# Mutating a nanobody against an ABM domain-containing protein

The target was an ABM domain-containing protein from Pseudomonadota: MYVVTVEFVIKPSHLVAFLDAILENAESSLKEEPDCVHFDVCQSHEQPTHFFLYELYNSEMAFQEHLESKHYLEFIQTVGDWVESKEVKVWQRC

The starting nanobody, numbered sequentially along the chain: DVQLVESGGGLVQPGGSLRLSCAASESYFRPHENAWYRQGPGEQRELVAVITRRGASRYADSVKGRFTISRDNAKNMVYLLMSNLRPEDTAVYYCNRFVSKPWGQGTQVTVSS

Folding the sequences together gives this model.
Amino acid sequence: MYVVTVEFVIKPSHLVAFLDAILENAESSLKEEPDCVHFDVCQSHEQPTHFFLYELYNSEMAFQEHLESKHYLEFIQTVGDWVESKEVKVWQRC
Amino acid sequence: DVQLVESGGGLVQPGGSLRLSCAASESYFRPHENAWYRQGPGEQRELVAVITRRGASRYADSVKGRFTISRDNAKNMVYLLMSNLRPEDTAVYYCNRFVSKPWGQGTQVTVSS
């Protein structure tokens, strides 16, 4: 399986709105993408502006389809100004 | 060594047009969506437009209908066509893989009468 981890740092003034948006994106990804197997959203206890996403896809191509999806594009348009930084890493599940 | 190069900025009158260009390696572009951002004087950086590898695009409300993001995958180029420019569009424009480090130097667009 193709694993994607994402770390977000969010502007403090937009935390609640970001959380709503990312949870909606996670729900849509699981419901609308048959090859999106898992999508966790985690917020740091010590740094509430920091989020960690753990995503599983059946393949790299499935992740590329995620990036082309309507719900993903709406998400990045919504949060684009709220994000201070984003880091994406890819892994293979053992 | 991959470098992101923004170009095409300049001084224009209100109502004018410019086309910005972003050049990078295929490996920088292919696995990711690409975006244009801008930062005006004393302002925070804001998302202007985003485009996927297959060409699907989204725009900030402030530029919708005036700006067009496009890409040429054969040339590894991303473009921003800006039309009907306004003084509030004055900013340094940056090309990026959606809020990814590092950022380029950007290209200055100045709209003044």

All structures and binding effects here are computed predictions, not experimental findings.

(1) The model suggested that T52A+A56G raised affinity above that of the starting design. In CDR2, T52 had hydrogen-bonded to target E68 and rested against E68 and L73; A52 kept only the packing against E68. G56 grazed both target residues. Smaller side chains may have let the loop settle against this helical surface, though neither mutation was tested alone. This variant became the template, the best design so far.

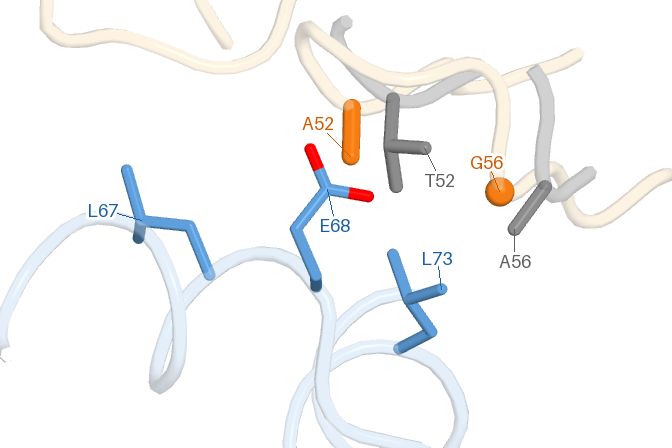
T52A+A56G near target L67, E68 and L73, with old side chains gray, new ones orange and target residues blue. Dashes in these pictures mark polar contacts in a single prediction; the text counts only contacts that most of the models share.

(2) Relative to the template, P31G seemed to leave predicted complex formation unaffected. In CDR1, P31 had only brushed target Y2, E60, F63, Q64 and L67, and glycine still brushed the last three. The proline ring apparently contributed little, and the template was unchanged.

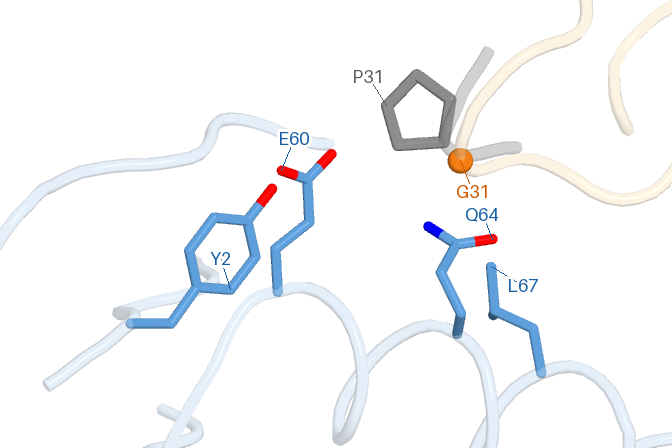
P31G near target Y2, E60, Q64 and L67.

(3) The H32G variant was predicted to be a much weaker binder than the template. H32 of CDR1 had lain against target V88, and without it the nanobody could not be placed reliably. Lost packing or a more flexible loop could have been responsible. H32 stayed.

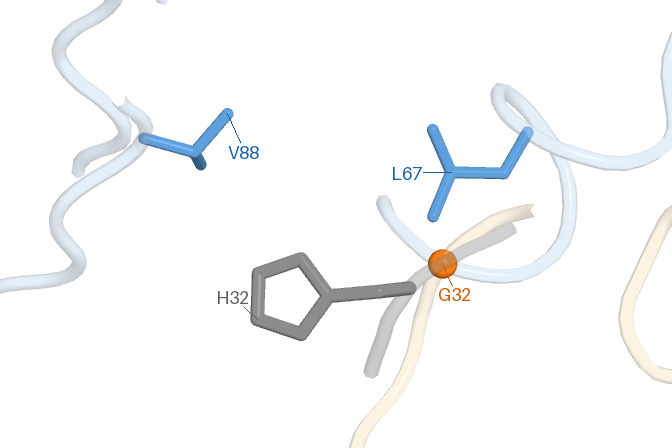
H32G near target L67 and V88.

(4) For R53K, computed affinity was lower than the template's. Both residues kept a positive charge in CDR2 and made the same backbone hydrogen bond with target E68, so the contacts did not explain the decline. The mutation was dropped.

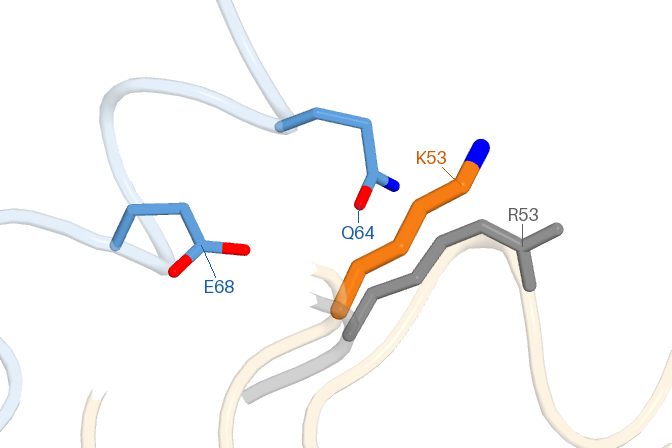
R53K near target Q64 and E68.

(5) The model suggested that V99L left affinity far lower than before. V99 of CDR3 had nestled against target V83, E84 and S85, and its backbone had hydrogen-bonded to that of K86. Leucine gave no dependable bound structure, perhaps because its longer side chain crowded the target strand. V99 was retained.

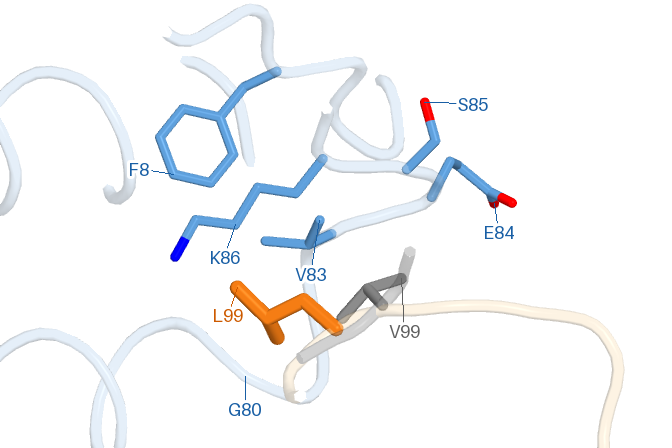
V99L near target V83, E84, S85 and K86.

(6) Compared with the template, R58N appeared to favor complex formation in the model. Like arginine, asparagine at this CDR2 position lay against target L73 and Q77. The gains came nearby: binder L47 met target Q77, binder V50 met target L73, and binder G56 formed a backbone hydrogen bond with target E68. A shorter, uncharged side chain plausibly allowed a closer fit. R58N joined the template.

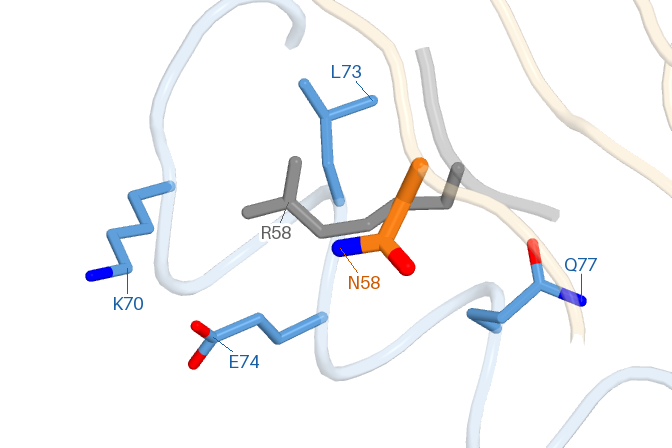
R58N near target K70, L73, E74 and Q77.

(7) The A52Y variant was expected to bind much more weakly than the template. A52 had sat against target E68, whereas tyrosine yielded no trustworthy complex. A position filled by a methyl group probably had no room for an aromatic ring, and alanine was kept.

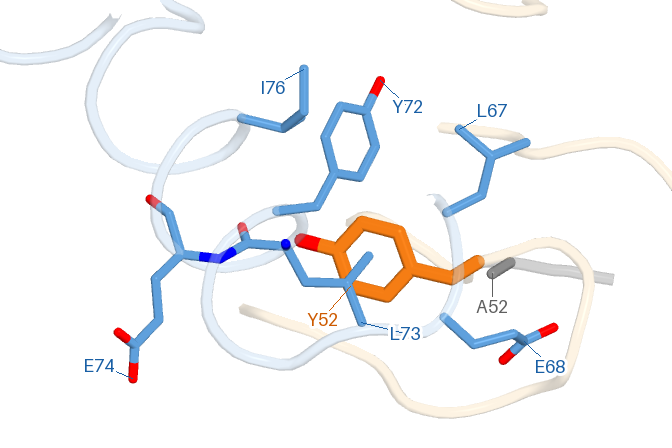
A52Y overlaid on the template's pose, near target L67, E68, Y72 and L73.

(8) With E33S+R54N, predicted affinity fell far below the template's. In CDR1, E33 had packed against and hydrogen-bonded to target Y72, while forming a salt bridge with target K86. In CDR2, R54 had met target E68 through packing and a backbone hydrogen bond. Both replacements were shorter and neutral, and no reliable arrangement emerged. Either could have done the damage, and both were discarded.

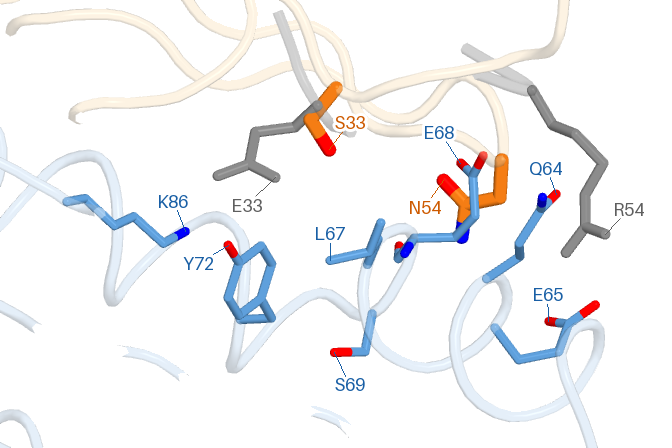
E33S+R54N overlaid on the template's pose, near target E68, Y72 and K86.

(9) The model indicated that F98I increased affinity. In CDR3, F98 had covered target I76, G80, V83 and K86, while isoleucine kept only I76 and K86. Binder P31 gained a backbone hydrogen bond with target Q64, and binder L47 lost its packing against target I76. A compact hydrophobic side chain may have fitted better despite touching less. F98I was carried forward.

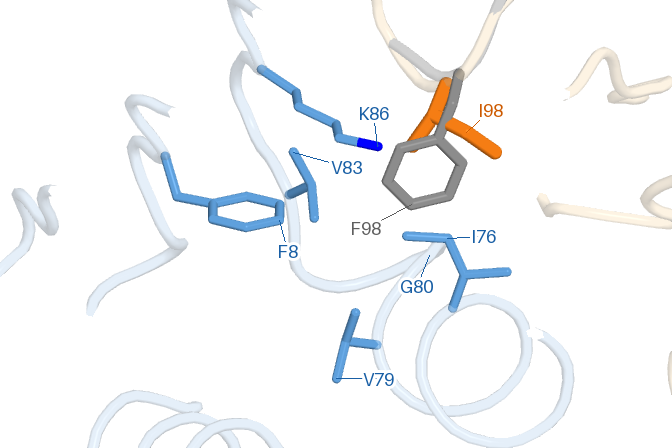
F98I near target I76, G80, V83 and K86.

(10) Relative to the template, V99G seemed to favor the predicted complex. Glycine gave up valine's packing against target V83, E84 and S85 but made a backbone-to-backbone hydrogen bond with K86, which valine no longer had in this template. Binder I98 also reached target V83. Binder P31 and Q44 lost hydrogen bonds to target Q64 and K11, respectively, and binder V50 drew away from target L73. Together with V99L, this suggested that bulk here hindered the backbone's approach. V99G entered the template.

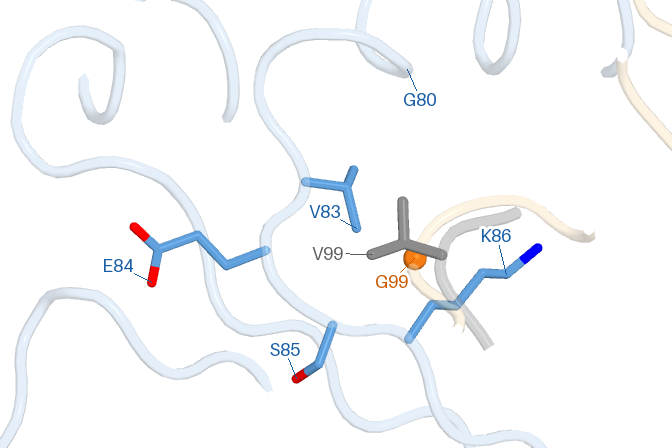
V99G near target V83, E84, S85 and K86.

(11) The H32G variant, now made on the updated template, was no different from it in predicted binding. Histidine's contact with target V88 gave way to a faint one with L67, and binder A52 lost its packing against target L67. The contrast with variant 3 suggested that the intervening mutations had made the histidine dispensable. The template stayed as it was.

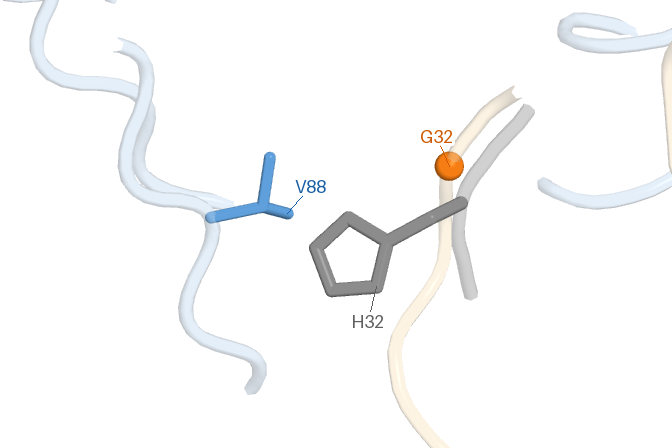
H32G near target V88.

(12) For Y59D, computed affinity was similar to the template's. Y59 of CDR2 had only skimmed target Q77, while aspartate made a backbone hydrogen bond with it. Such a bond does not require a particular side chain, which may explain the indifference. Y59 remained.

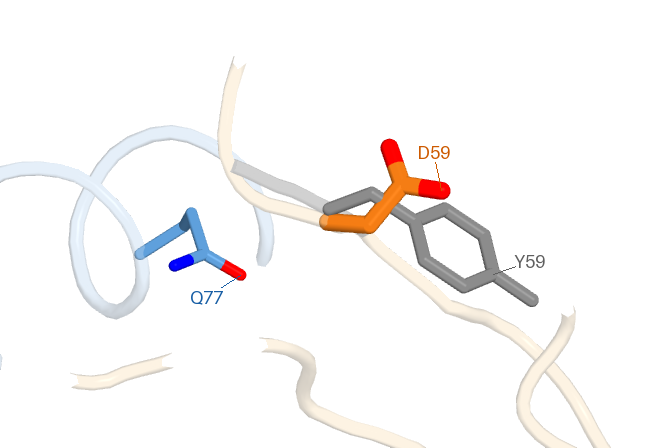
Y59D near target Q77.

(13) The model suggested that H32G+R53P+G56A left affinity higher than before. G32 again traded target V88 for a light touch on L67. P53 replaced arginine's backbone hydrogen bond to target E68 with packing against L67. A56, the starting residue restored, kept glycine's backbone bond to target E68 and added packing there. Binder G55 gained a backbone bond to E68 too, and binder A52 exchanged target L67 for L73. Proline may have stiffened CDR2 in a useful shape. H32G alone had been neutral, pointing toward the other two mutations, but their roles were not separated. All three were adopted.

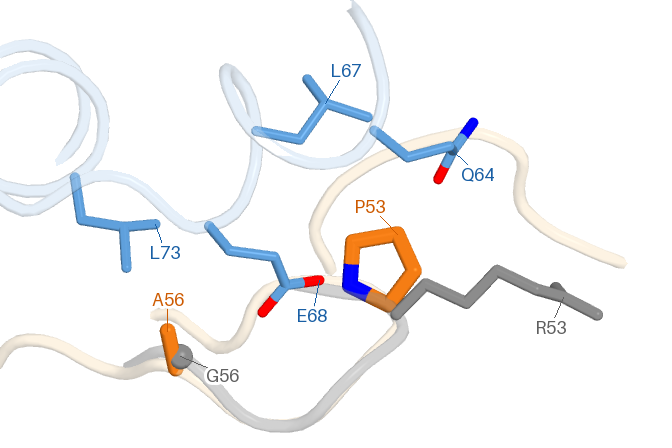
R53P+G56A near target Q64, L67, E68 and L73.

(14) Relative to this template, A52Y seemed to strongly disfavor complex formation in the model. A52 had been tucked against target E68 and L73, and tyrosine once more left the binding position unresolved. Even the remodelled loop apparently could not accommodate the ring, so A52 stayed.

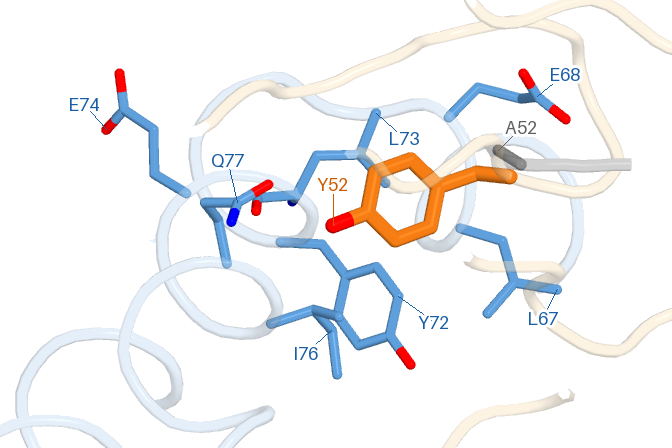
A52Y overlaid on the template's pose, near target E68, Y72, L73 and I76.

(15) The A52R+S57L+I98E variant was predicted to be a far weaker binder than the template, with no credible docked structure. A52 had fitted against target E68 and L73, S57 of CDR2 had grazed target L73, and I98 had covered target I76, G80 and V83. Crowding at 52 and a charge on the nonpolar patch at 98 were both plausible causes, but no mutation was isolated. None was kept.

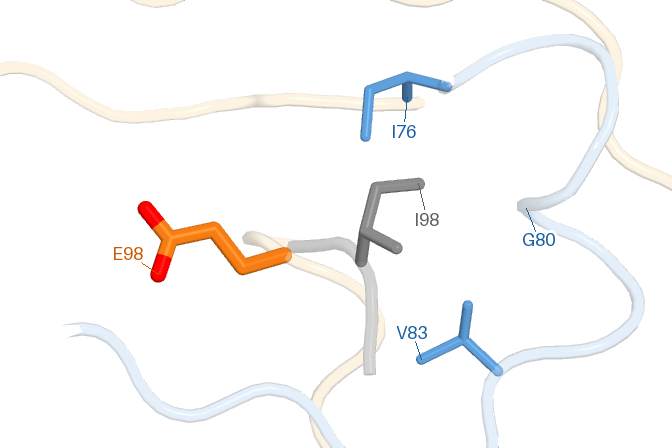
I98E overlaid on the template's pose, near target I76, G80 and V83.

(16) With R54S+N58L, expected affinity was far lower than the template's, and the complex could not be modelled with confidence. R54 had engaged target E68 through a salt bridge, packing and a backbone hydrogen bond, while N58 had rested against target L73 and Q77. Serine could not supply the charge, and leucine removed a polar group. As in variant 8, a second mutation obscured the cost of losing R54. The template was retained.

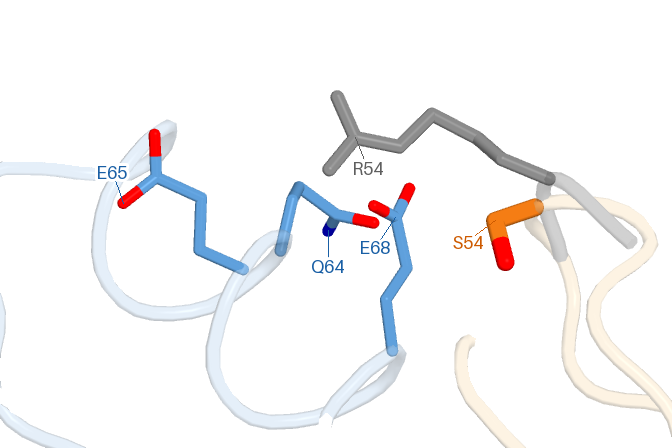
R54S near target Q64, E65 and E68.

The best design was variant 13, which carried H32G+T52A+R53P+R58N+F98I+V99G. It was predicted to bind far better than the start, with a confidently modelled interface.

Final sequence: DVQLVESGGGLVQPGGSLRLSCAASESYFRPGENAWYRQGPGEQRELVAVIAPRGASNYADSVKGRFTISRDNAKNMVYLLMSNLRPEDTAVYYCNRIGSKPWGQGTQVTVSS

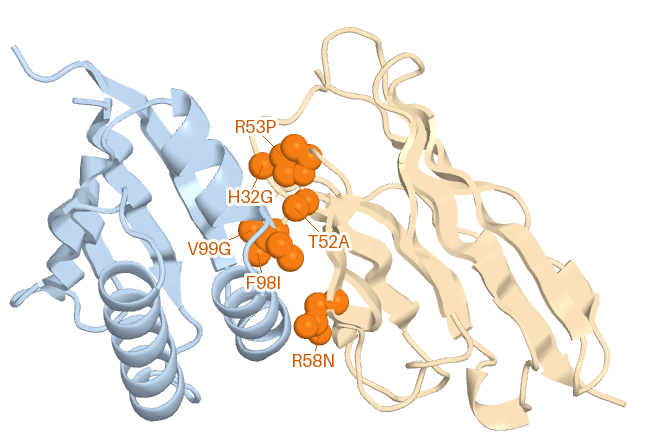
The final complex, with the target pale blue, the binder pale orange and side chains that differ from the start as orange spheres.

The predictions favored a compact CDR2 fitted against the target's helical surface. Binder positions 54 to 56 made backbone hydrogen bonds with target E68, and R54 added a salt bridge. Small A52 and hydrophobic V50 met target L73, P53 lay against target L67, and short, polar N58 bridged target L73 and Q77. Binder L47 and Y59 made backbone bonds with target Q77, and L47 made another with D81. Acidic binder E33 linked target Y72 and K86. In CDR3, the preference was for an aliphatic residue at 98 over target I76, G80 and V83, followed by glycine at 99, although G99 was not itself among the final interface's main contacts.

The clearest things to avoid were tyrosine at binder position 52 and leucine at 99, both probably too bulky, followed by lysine at 53. The predictions also argued for keeping the charges at 33 and 54 and a nonpolar residue at 98, though that evidence came only from combined mutations.